Scientist: The target is a SipL SPOCS domain-containing protein from Bacillota, possibly just one domain of it: MVEKGILTGFSFRESFITPLFIINTPVLLAEMNLRIDDAEDRVWLNGMVNWAVVAPEAAGTVDLLFEILRENTLIYSIAQSASYYPGGVLLLNAQLQHVDDNPLAGGGVIPAPVRYQLRVTPLSVPSGVQVATVSQTFVASELKATEL

The starting design is a 63-residue minibinder: MKKLSKKEEEELRKRAKETIPKKMVKLFKRLFTEMLGWDAYEEDGYLFVQTKKGEPLFALKIN

A model of the two together, with the target as the first chain:
């Protein structure tokens, strides 16, 4: 089956002007609303996070979970780890791509605002190392599938 | 390297929410300059970061 995707909604956030430090609690990286105008539409979500590890004195491993939420419900995640050595500075990139095929969770009055969030949750961040985001991009595209 | 204007520095100081230990300043400068391609300098207890064209990005307080 061949489908044509018609863009019916678009929202995005970018931030590359303030690092966010990740210690021991989840950090909200970006959030946006998308007005859904058809319950049958899908939302293509794209996230990118540049993050860094700064380790002056010790070796170790940082484990992070990058998350996409819809209305506070986790709908997609990827885990990423980085091993560091003393005096190390690492720059890393996480990319998330997901299709939300039920953006209204089976209900709601259209057009409906749907909130999407990009979040990072530290799974392990040892003491003595600094972990920060450097920049992030988060995009939501509402697509109506029409059979060709 | 052209430093930010005093007005630009003050705006970045007002927005600065993160603090780095003094012992980490050299490593953060390496991150921002060598790896990310920006310019950075210390002044008045802050690490100021700007683009190569001199556009302000952010500042980190040095503890």
């Amino acid at each position: 089956m061949v489908e044509k995707g018609i863009l019916t909604g678009f929202s995005f956030r970018e931030s590359f002007i303030t690092p966010l430090f990740i210690i021991n609690t989840p950090v909200l990286l970006a959030e946006m609303n998308l007005r859904i105008d058809d319950a049958e539409d899908r939302v293509w979500l794209n996230g990118m996070v540049n993050w860094a590890v700064v380790a002056p004195e010790a070796a170790g491993t940082v484990d992070l979970l990058f998350e996409i939420l819809r209305e506070n419900t986790l709908i997609y995640s990827i885990a990423q780890s980085a091993s560091y050595y003393p005096g190390g500075v690492l720059l890393l990139n996480a990319q998330l791509q997901h299709v939300d095929d039920n953006p209204l969770a089976g209900g709601g009055v259209i057009p409906a605002p749907v909130r999407y969030q990009l979040r990072v949750t530290p799974l392990s961040v040892p003491s003595g190392v600094q972990v920060a985001t450097v920049s992030q991009t988060f995009v939501a595209s509402e697509l109506k599938a029409t059979e060709l | 390297m052209k430093k930010l204007s005093k007005k630009e520095e003050e705006e970045l100081r007002k927005r600065a929410k993160e603090t780095i230990p003094k012992k980490m300043v050299k490593l953060f400068k390496r991150l921002f300059t060598e790896m990310l391609g920006w310019d950075a300098y210390e002044e008045d207890g802050y690490l100021f970061v700007q683009t190569k064209k001199g556009e302000p990005l952010f500042a980190l307080k040095i503890n």

How does it sit?

Colleague: All the structures and binding effects here come from computation, not experiment. The binder's second helix lays L27, F28, L31, M35 and L36 across a hydrophobic face that includes target A52, V54, V89 and L91, while its K23 forms a salt bridge with target E57. Binder strand residues E18, I20, F58 and L60 meet the target loop spanning I17 to F21.

Scientist: What does V25A do in the first round?

Colleague: Computed binding goes down. V25, in the second helix, has no steady target contact, and the mutant cannot be placed reliably. Valine may support the binder's own fold, but the contacts give no answer.

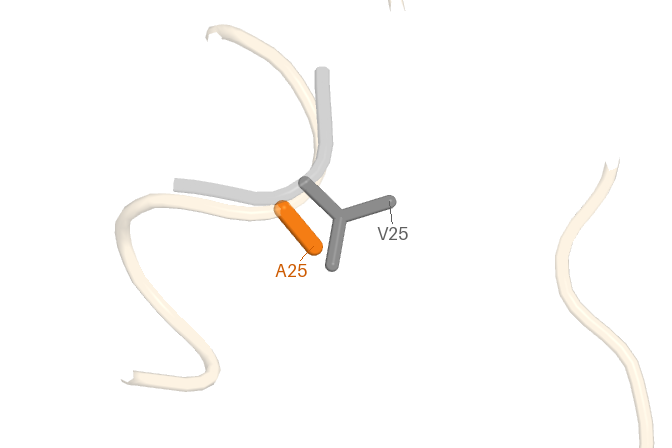
V25A, with no target residue near enough to draw; close-ups show old side chains in gray, new ones in orange and target residues in blue. Each close-up shows one of several predicted models, with close polar atoms joined by dashes; the text counts only contacts that most of the models share.

Scientist: And L31M?

Colleague: Predicted binding is much weaker. This second-helix leucine rests against target A52, V89 and L91, and with methionine no convincing pose emerges. The patch may need leucine's branched shape as well as its hydrophobicity.

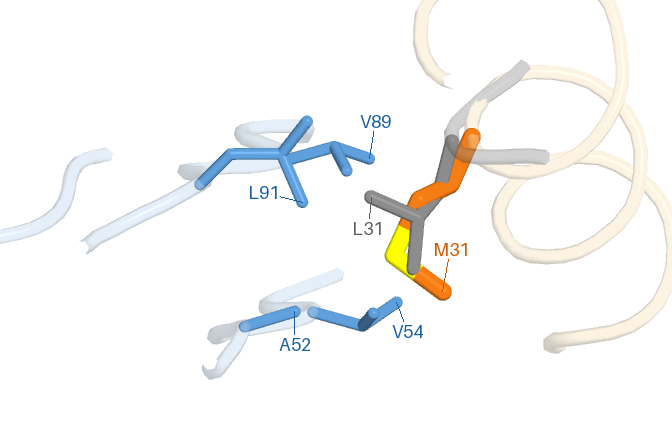
L31M beside target A52, V54, V89 and L91.

Scientist: What about K14E+M24E+A40S?

Colleague: Computed binding goes up, and this becomes the working design. In the second helix, M24 lay against target P56 and Q130; E24 keeps the proline contact and hydrogen-bonds to Q130, whose amide suits a carboxylate. Binder positions 14 and 40 have no steady target contact before or after. The new bond is a plausible cause, though no mutation is isolated.

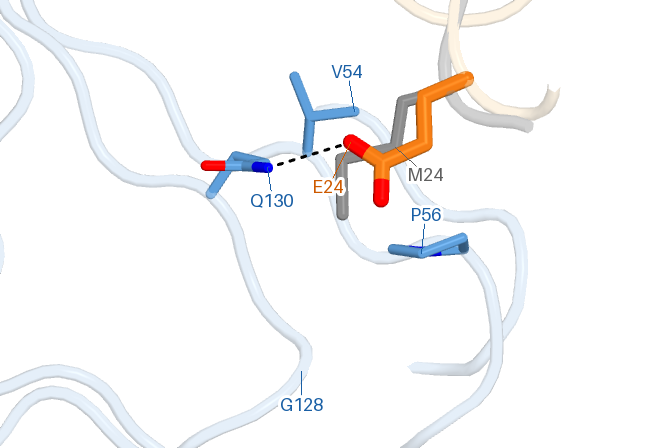
M24E with target V54, P56, G128 and Q130.

Scientist: How does F58A fare on that design?

Colleague: It is computed to be unfavorable. The ring, on the fourth strand, covered target I17, T18 and P19, whereas alanine only grazes I17, probably leaving that loop poorly covered.

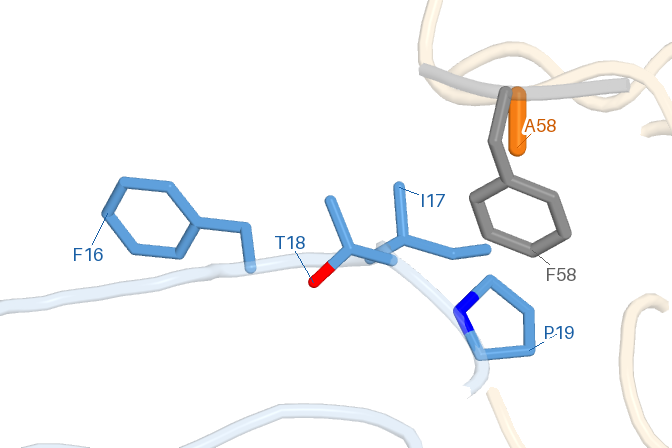
F58A near target F16, I17, T18 and P19.

Scientist: What happens with R15L+M35L+L36Q?

Colleague: Computed binding drops sharply. R15, in the first helix, brushed target I17, M35 met target V89, and L36 met target L91 and V134. The mutant has no dependable pose. A polar glutamine on a hydrophobic patch is a reasonable suspect, but any of the three could contribute.

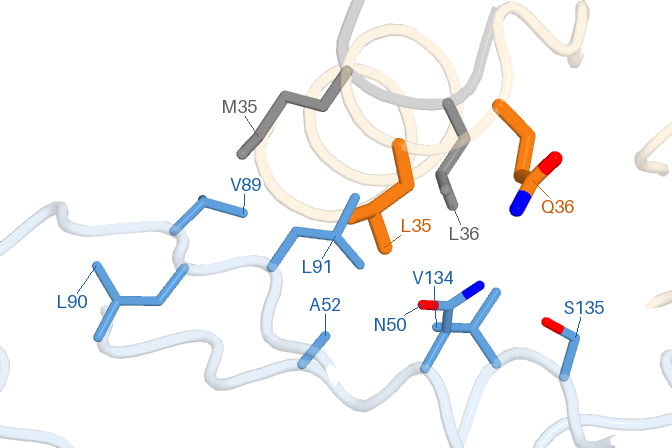
M35L+L36Q laid onto the earlier pose, with target residues including V89, L91 and V134.

Scientist: And E18Y+R30N+L57E?

Colleague: Predicted binding is far weaker. E18 lay against target F21 and hydrogen-bonded to its backbone, R30 in the second helix skimmed target G87 and V89, and L57 on the fourth strand contacted target F16. The new placement is uncertain. Putting a charge beside that phenylalanine may be costly, though this round cannot separate the mutations.

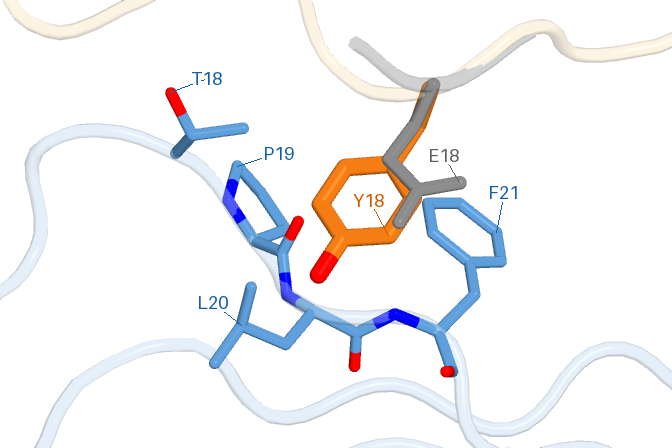
E18Y superimposed on the earlier pose, beside target T18, P19, L20 and F21.

Scientist: What does I20V do?

Colleague: Computed binding is essentially unchanged. Either first-strand side chain reaches target F21, so isoleucine's extra carbon seems dispensable. Binder R30 gains a hydrogen bond to the backbone of target G87, without a net benefit. The working design keeps I20.

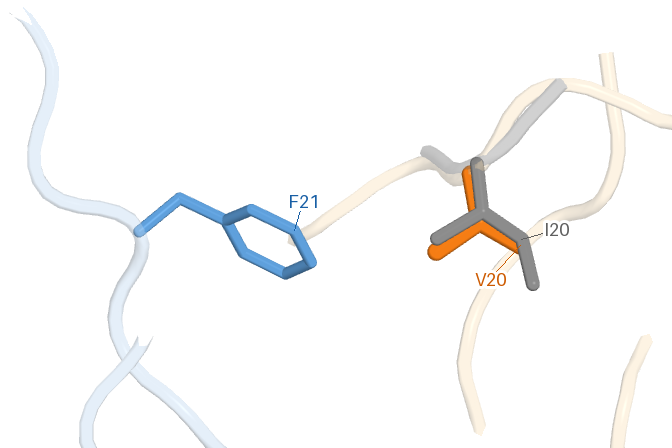
I20V next to target F21.

Scientist: How about L31A?

Colleague: It is computed to be strongly unfavorable. Leucine's fit against target A52, V89 and L91 gives way to an unresolved pose. Alanine is presumably too short to fill that space.

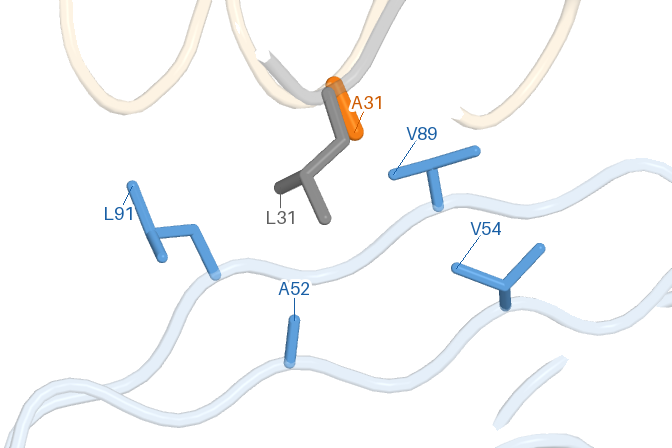
L31A overlaid on the earlier pose, with target A52, V54, V89 and L91.

Scientist: And M1D+E18F+M35S?

Colleague: Computed binding falls a long way, and the pose shifts. Binder position 1 has no steady contact either way. F18 spreads along target T18 to F21 but lacks glutamate's backbone hydrogen bond, while S35 gives up target V89 and only brushes L91. Binder R30 gains its bond to target G87. Lost hydrophobic cover at 35 may matter, but the effects are entangled.

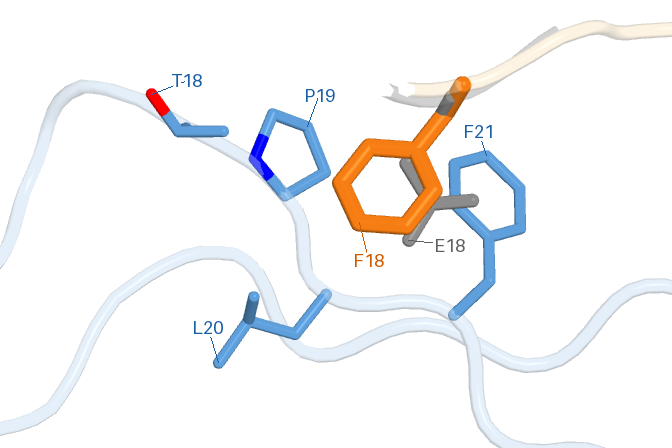
E18F alongside target T18, P19, L20 and F21.

Scientist: What about E18Y alone?

Colleague: Predicted binding is stronger, so Y18 joins the working design. Like glutamate, it contacts target F21 and hydrogen-bonds to its backbone, and it also reaches target L20. The pose shifts, bringing binder L27 against target G87 and binder L60 against target F21. An aromatic ring plausibly suits this hydrophobic loop, and the earlier loss with E18Y+R30N+L57E probably involved the other mutations.

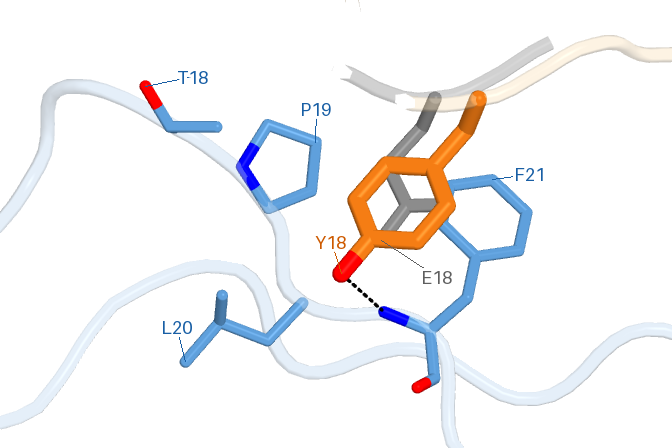
E18Y with target T18, P19, L20 and F21.

Scientist: How does W38M turn out?

Colleague: Computed binding goes up substantially, and the mutation is kept. Tryptophan in this binder loop leaned on target V134; methionine instead meets target F16 and I17. Binder L57 also settles against target I17, and binder R30 against target V89. A slimmer, flexible side chain may let the binder fit that target loop more closely.

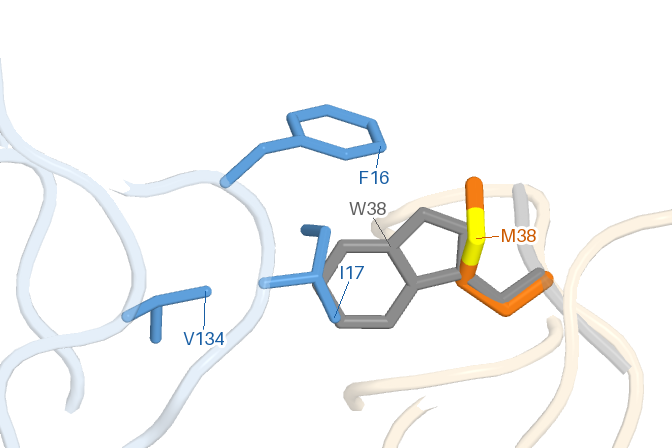
W38M among target F16, I17 and V134.

Scientist: And F58W?

Colleague: Predicted binding is much weaker. Phenylalanine contacted target I17 and P19; tryptophan adds target F16 and T18, while binder R30 loses target V89. The wider contact doesn't explain the loss, though the bigger ring may be hard to accommodate.

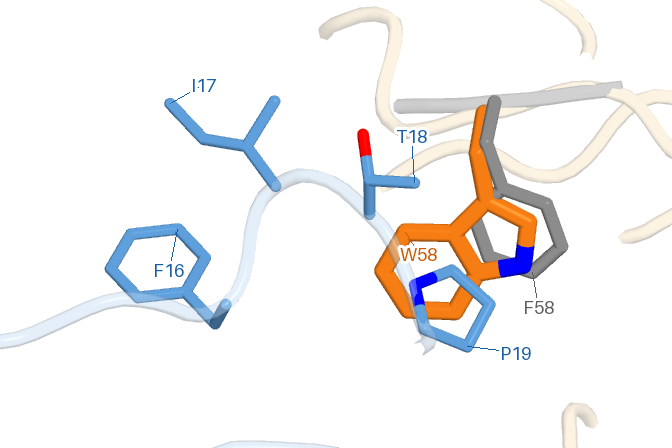
F58W beside target F16, I17, T18 and P19.

Scientist: What comes of P21T+L31I+L57M?

Colleague: The combination is computed to be very unfavorable. Binder position 21 loses a faint touch on target Q130, I31 keeps target V89 but loses A52, and M57 retains target I17. Binder K23 and E24 gain packing against target E57 and V54, respectively, but E24 loses its bond to target Q130, and binder R30 loses its hold on target G87 and V89. Isoleucine's different branching may unsettle the helix, although it isn't tested alone.

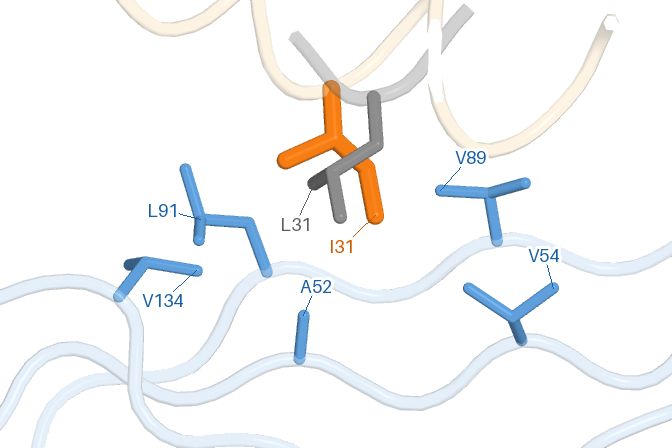
L31I with target A52, V54, V89, L91 and V134.

Scientist: What about L31F?

Colleague: Computed binding goes down steeply. Leucine fitted against target A52 and V89, while the phenylalanine variant finds no trustworthy placement. With alanine and methionine also disfavored, this site appears to select for both size and shape.

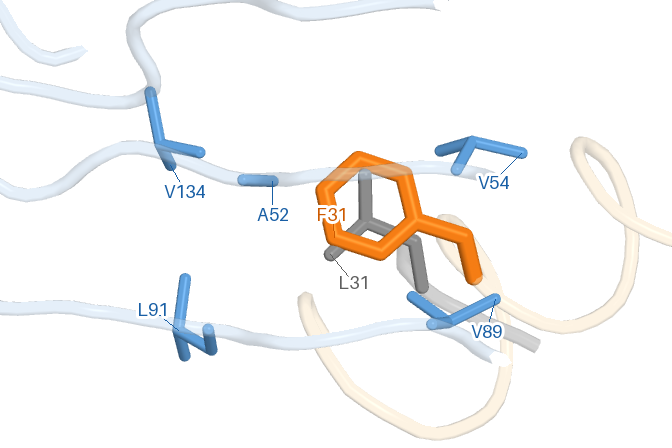
L31F near target A52, V54, V89, L91 and V134.

Scientist: And E24K?

Colleague: Predicted binding is far weaker. Lysine still hydrogen-bonds to target Q130 and adds bonds to the target backbone at V54, A55 and G128. However, it and binder L27 both lose target P56, and binder R30 loses target G87 and V89. The new bonds apparently cannot make up for a less well seated helix.

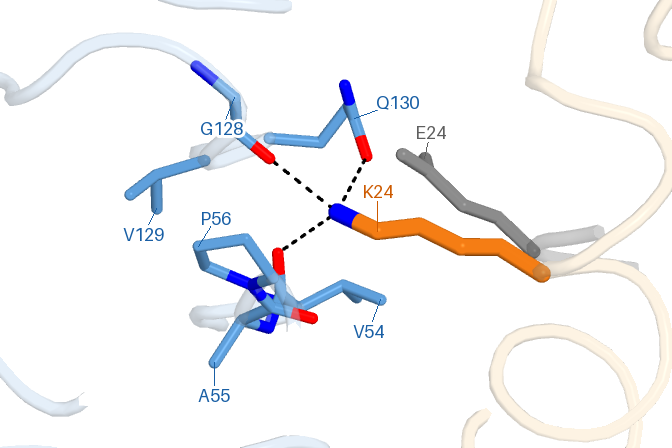
E24K amid target V54, A55, P56, G128, V129 and Q130.

Scientist: What does F58M do?

Colleague: Computed binding goes down. Methionine keeps target I17 but trades P19 for L20. Binder Y18 moves its backbone bond from target F21 to I22, and binder I20 and F28 lose target F21, although binder K23 gains target P56. Phenylalanine seems the best size and shape for this loop among those tried.

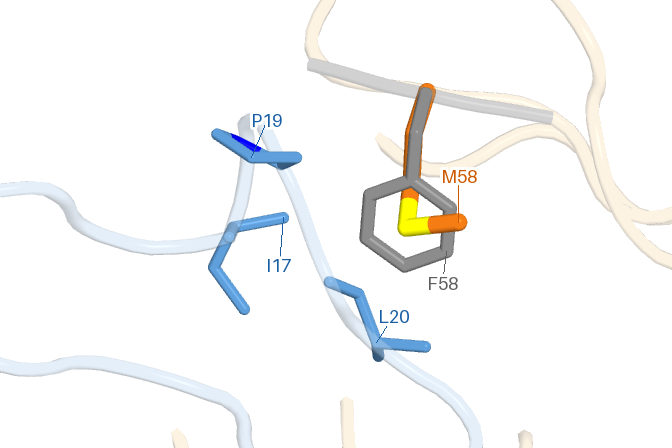
F58M next to target I17, P19 and L20.

Scientist: How about M35N?

Colleague: It is computed to be highly unfavorable. Methionine covered target V89 and L91; asparagine lies against target F21 in a different pose. A short polar amide is probably a poor partner for those aliphatic side chains.

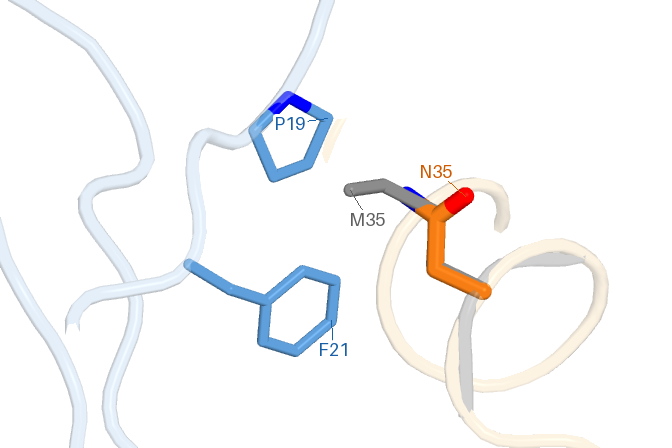
M35N with target P19 and F21, the old binder laid onto the new pose.

Scientist: And M35I?

Colleague: Predicted binding holds about level. Isoleucine preserves the contacts with target V89 and L91, suggesting that hydrophobicity matters more here than exact shape. M35 stays in the working design.

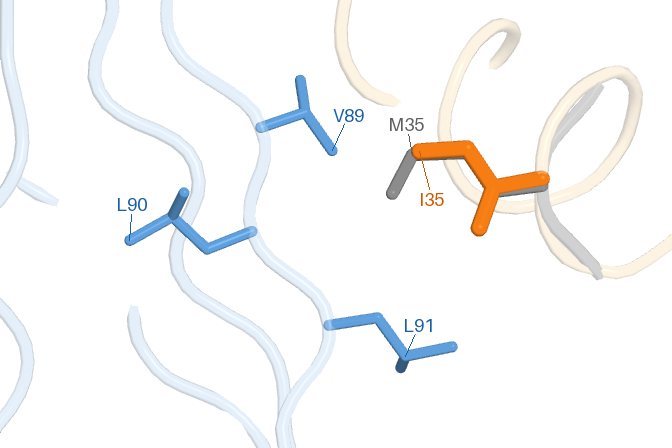
M35I beside target V89, L90 and L91.

Scientist: What happens with F28M?

Colleague: Computed binding drops greatly. Both second-helix side chains reach target F21, V54 and Q130, and binder R30 slips off target V89, so the contacts explain little. A rigid aromatic ring may fill this space better than a flexible chain.

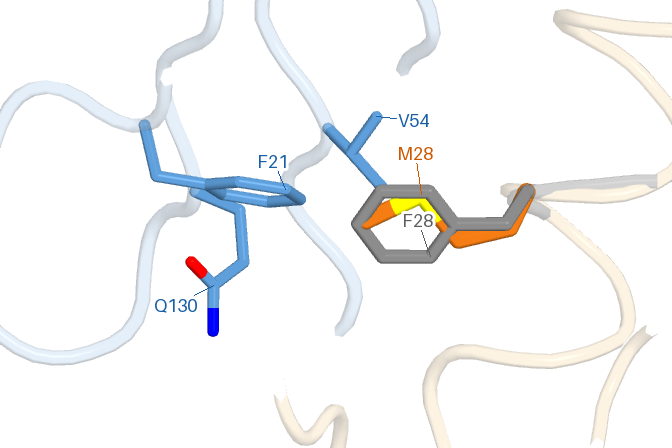
F28M with target F21, V54 and Q130.

Scientist: Which design comes out best overall?

Colleague: The one carrying K14E+E18Y+M24E+W38M+A40S, with a confidently modelled interface and far stronger predicted binding than the start: MKKLSKKEEEELRERAKYTIPKKEVKLFKRLFTEMLGMDSYEEDGYLFVQTKKGEPLFALKIN

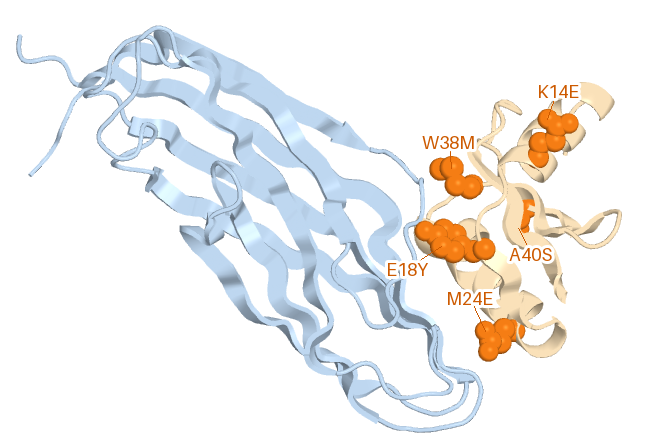
The final complex, with the target pale blue, the binder pale orange and side chains that differ from the start as orange spheres.

Scientist: So what does this target want from a binder?

Colleague: The predictions favor a closely fitted hydrophobic helix across the target's strands. On the binder, that means leucine at 31 against target A52 and V89, phenylalanine at 28 against target F21 and V54, and methionine or isoleucine at 35 over target V89 and L91, flanked by binder L27 and L36. Around that core, binder K23, E24 and R30 make polar links to target E57, Q130 and the G87 backbone, respectively.

Along the target loop from F16 to F21, the predictions favor tyrosine at binder position 18, methionine at 38, phenylalanine at 58, and isoleucine or valine at 20. They argue against reshaping binder positions 28, 31 or 58, putting a polar residue at 35 or lysine at 24, and trimming V25 to alanine, even though it has no steady contact with the target.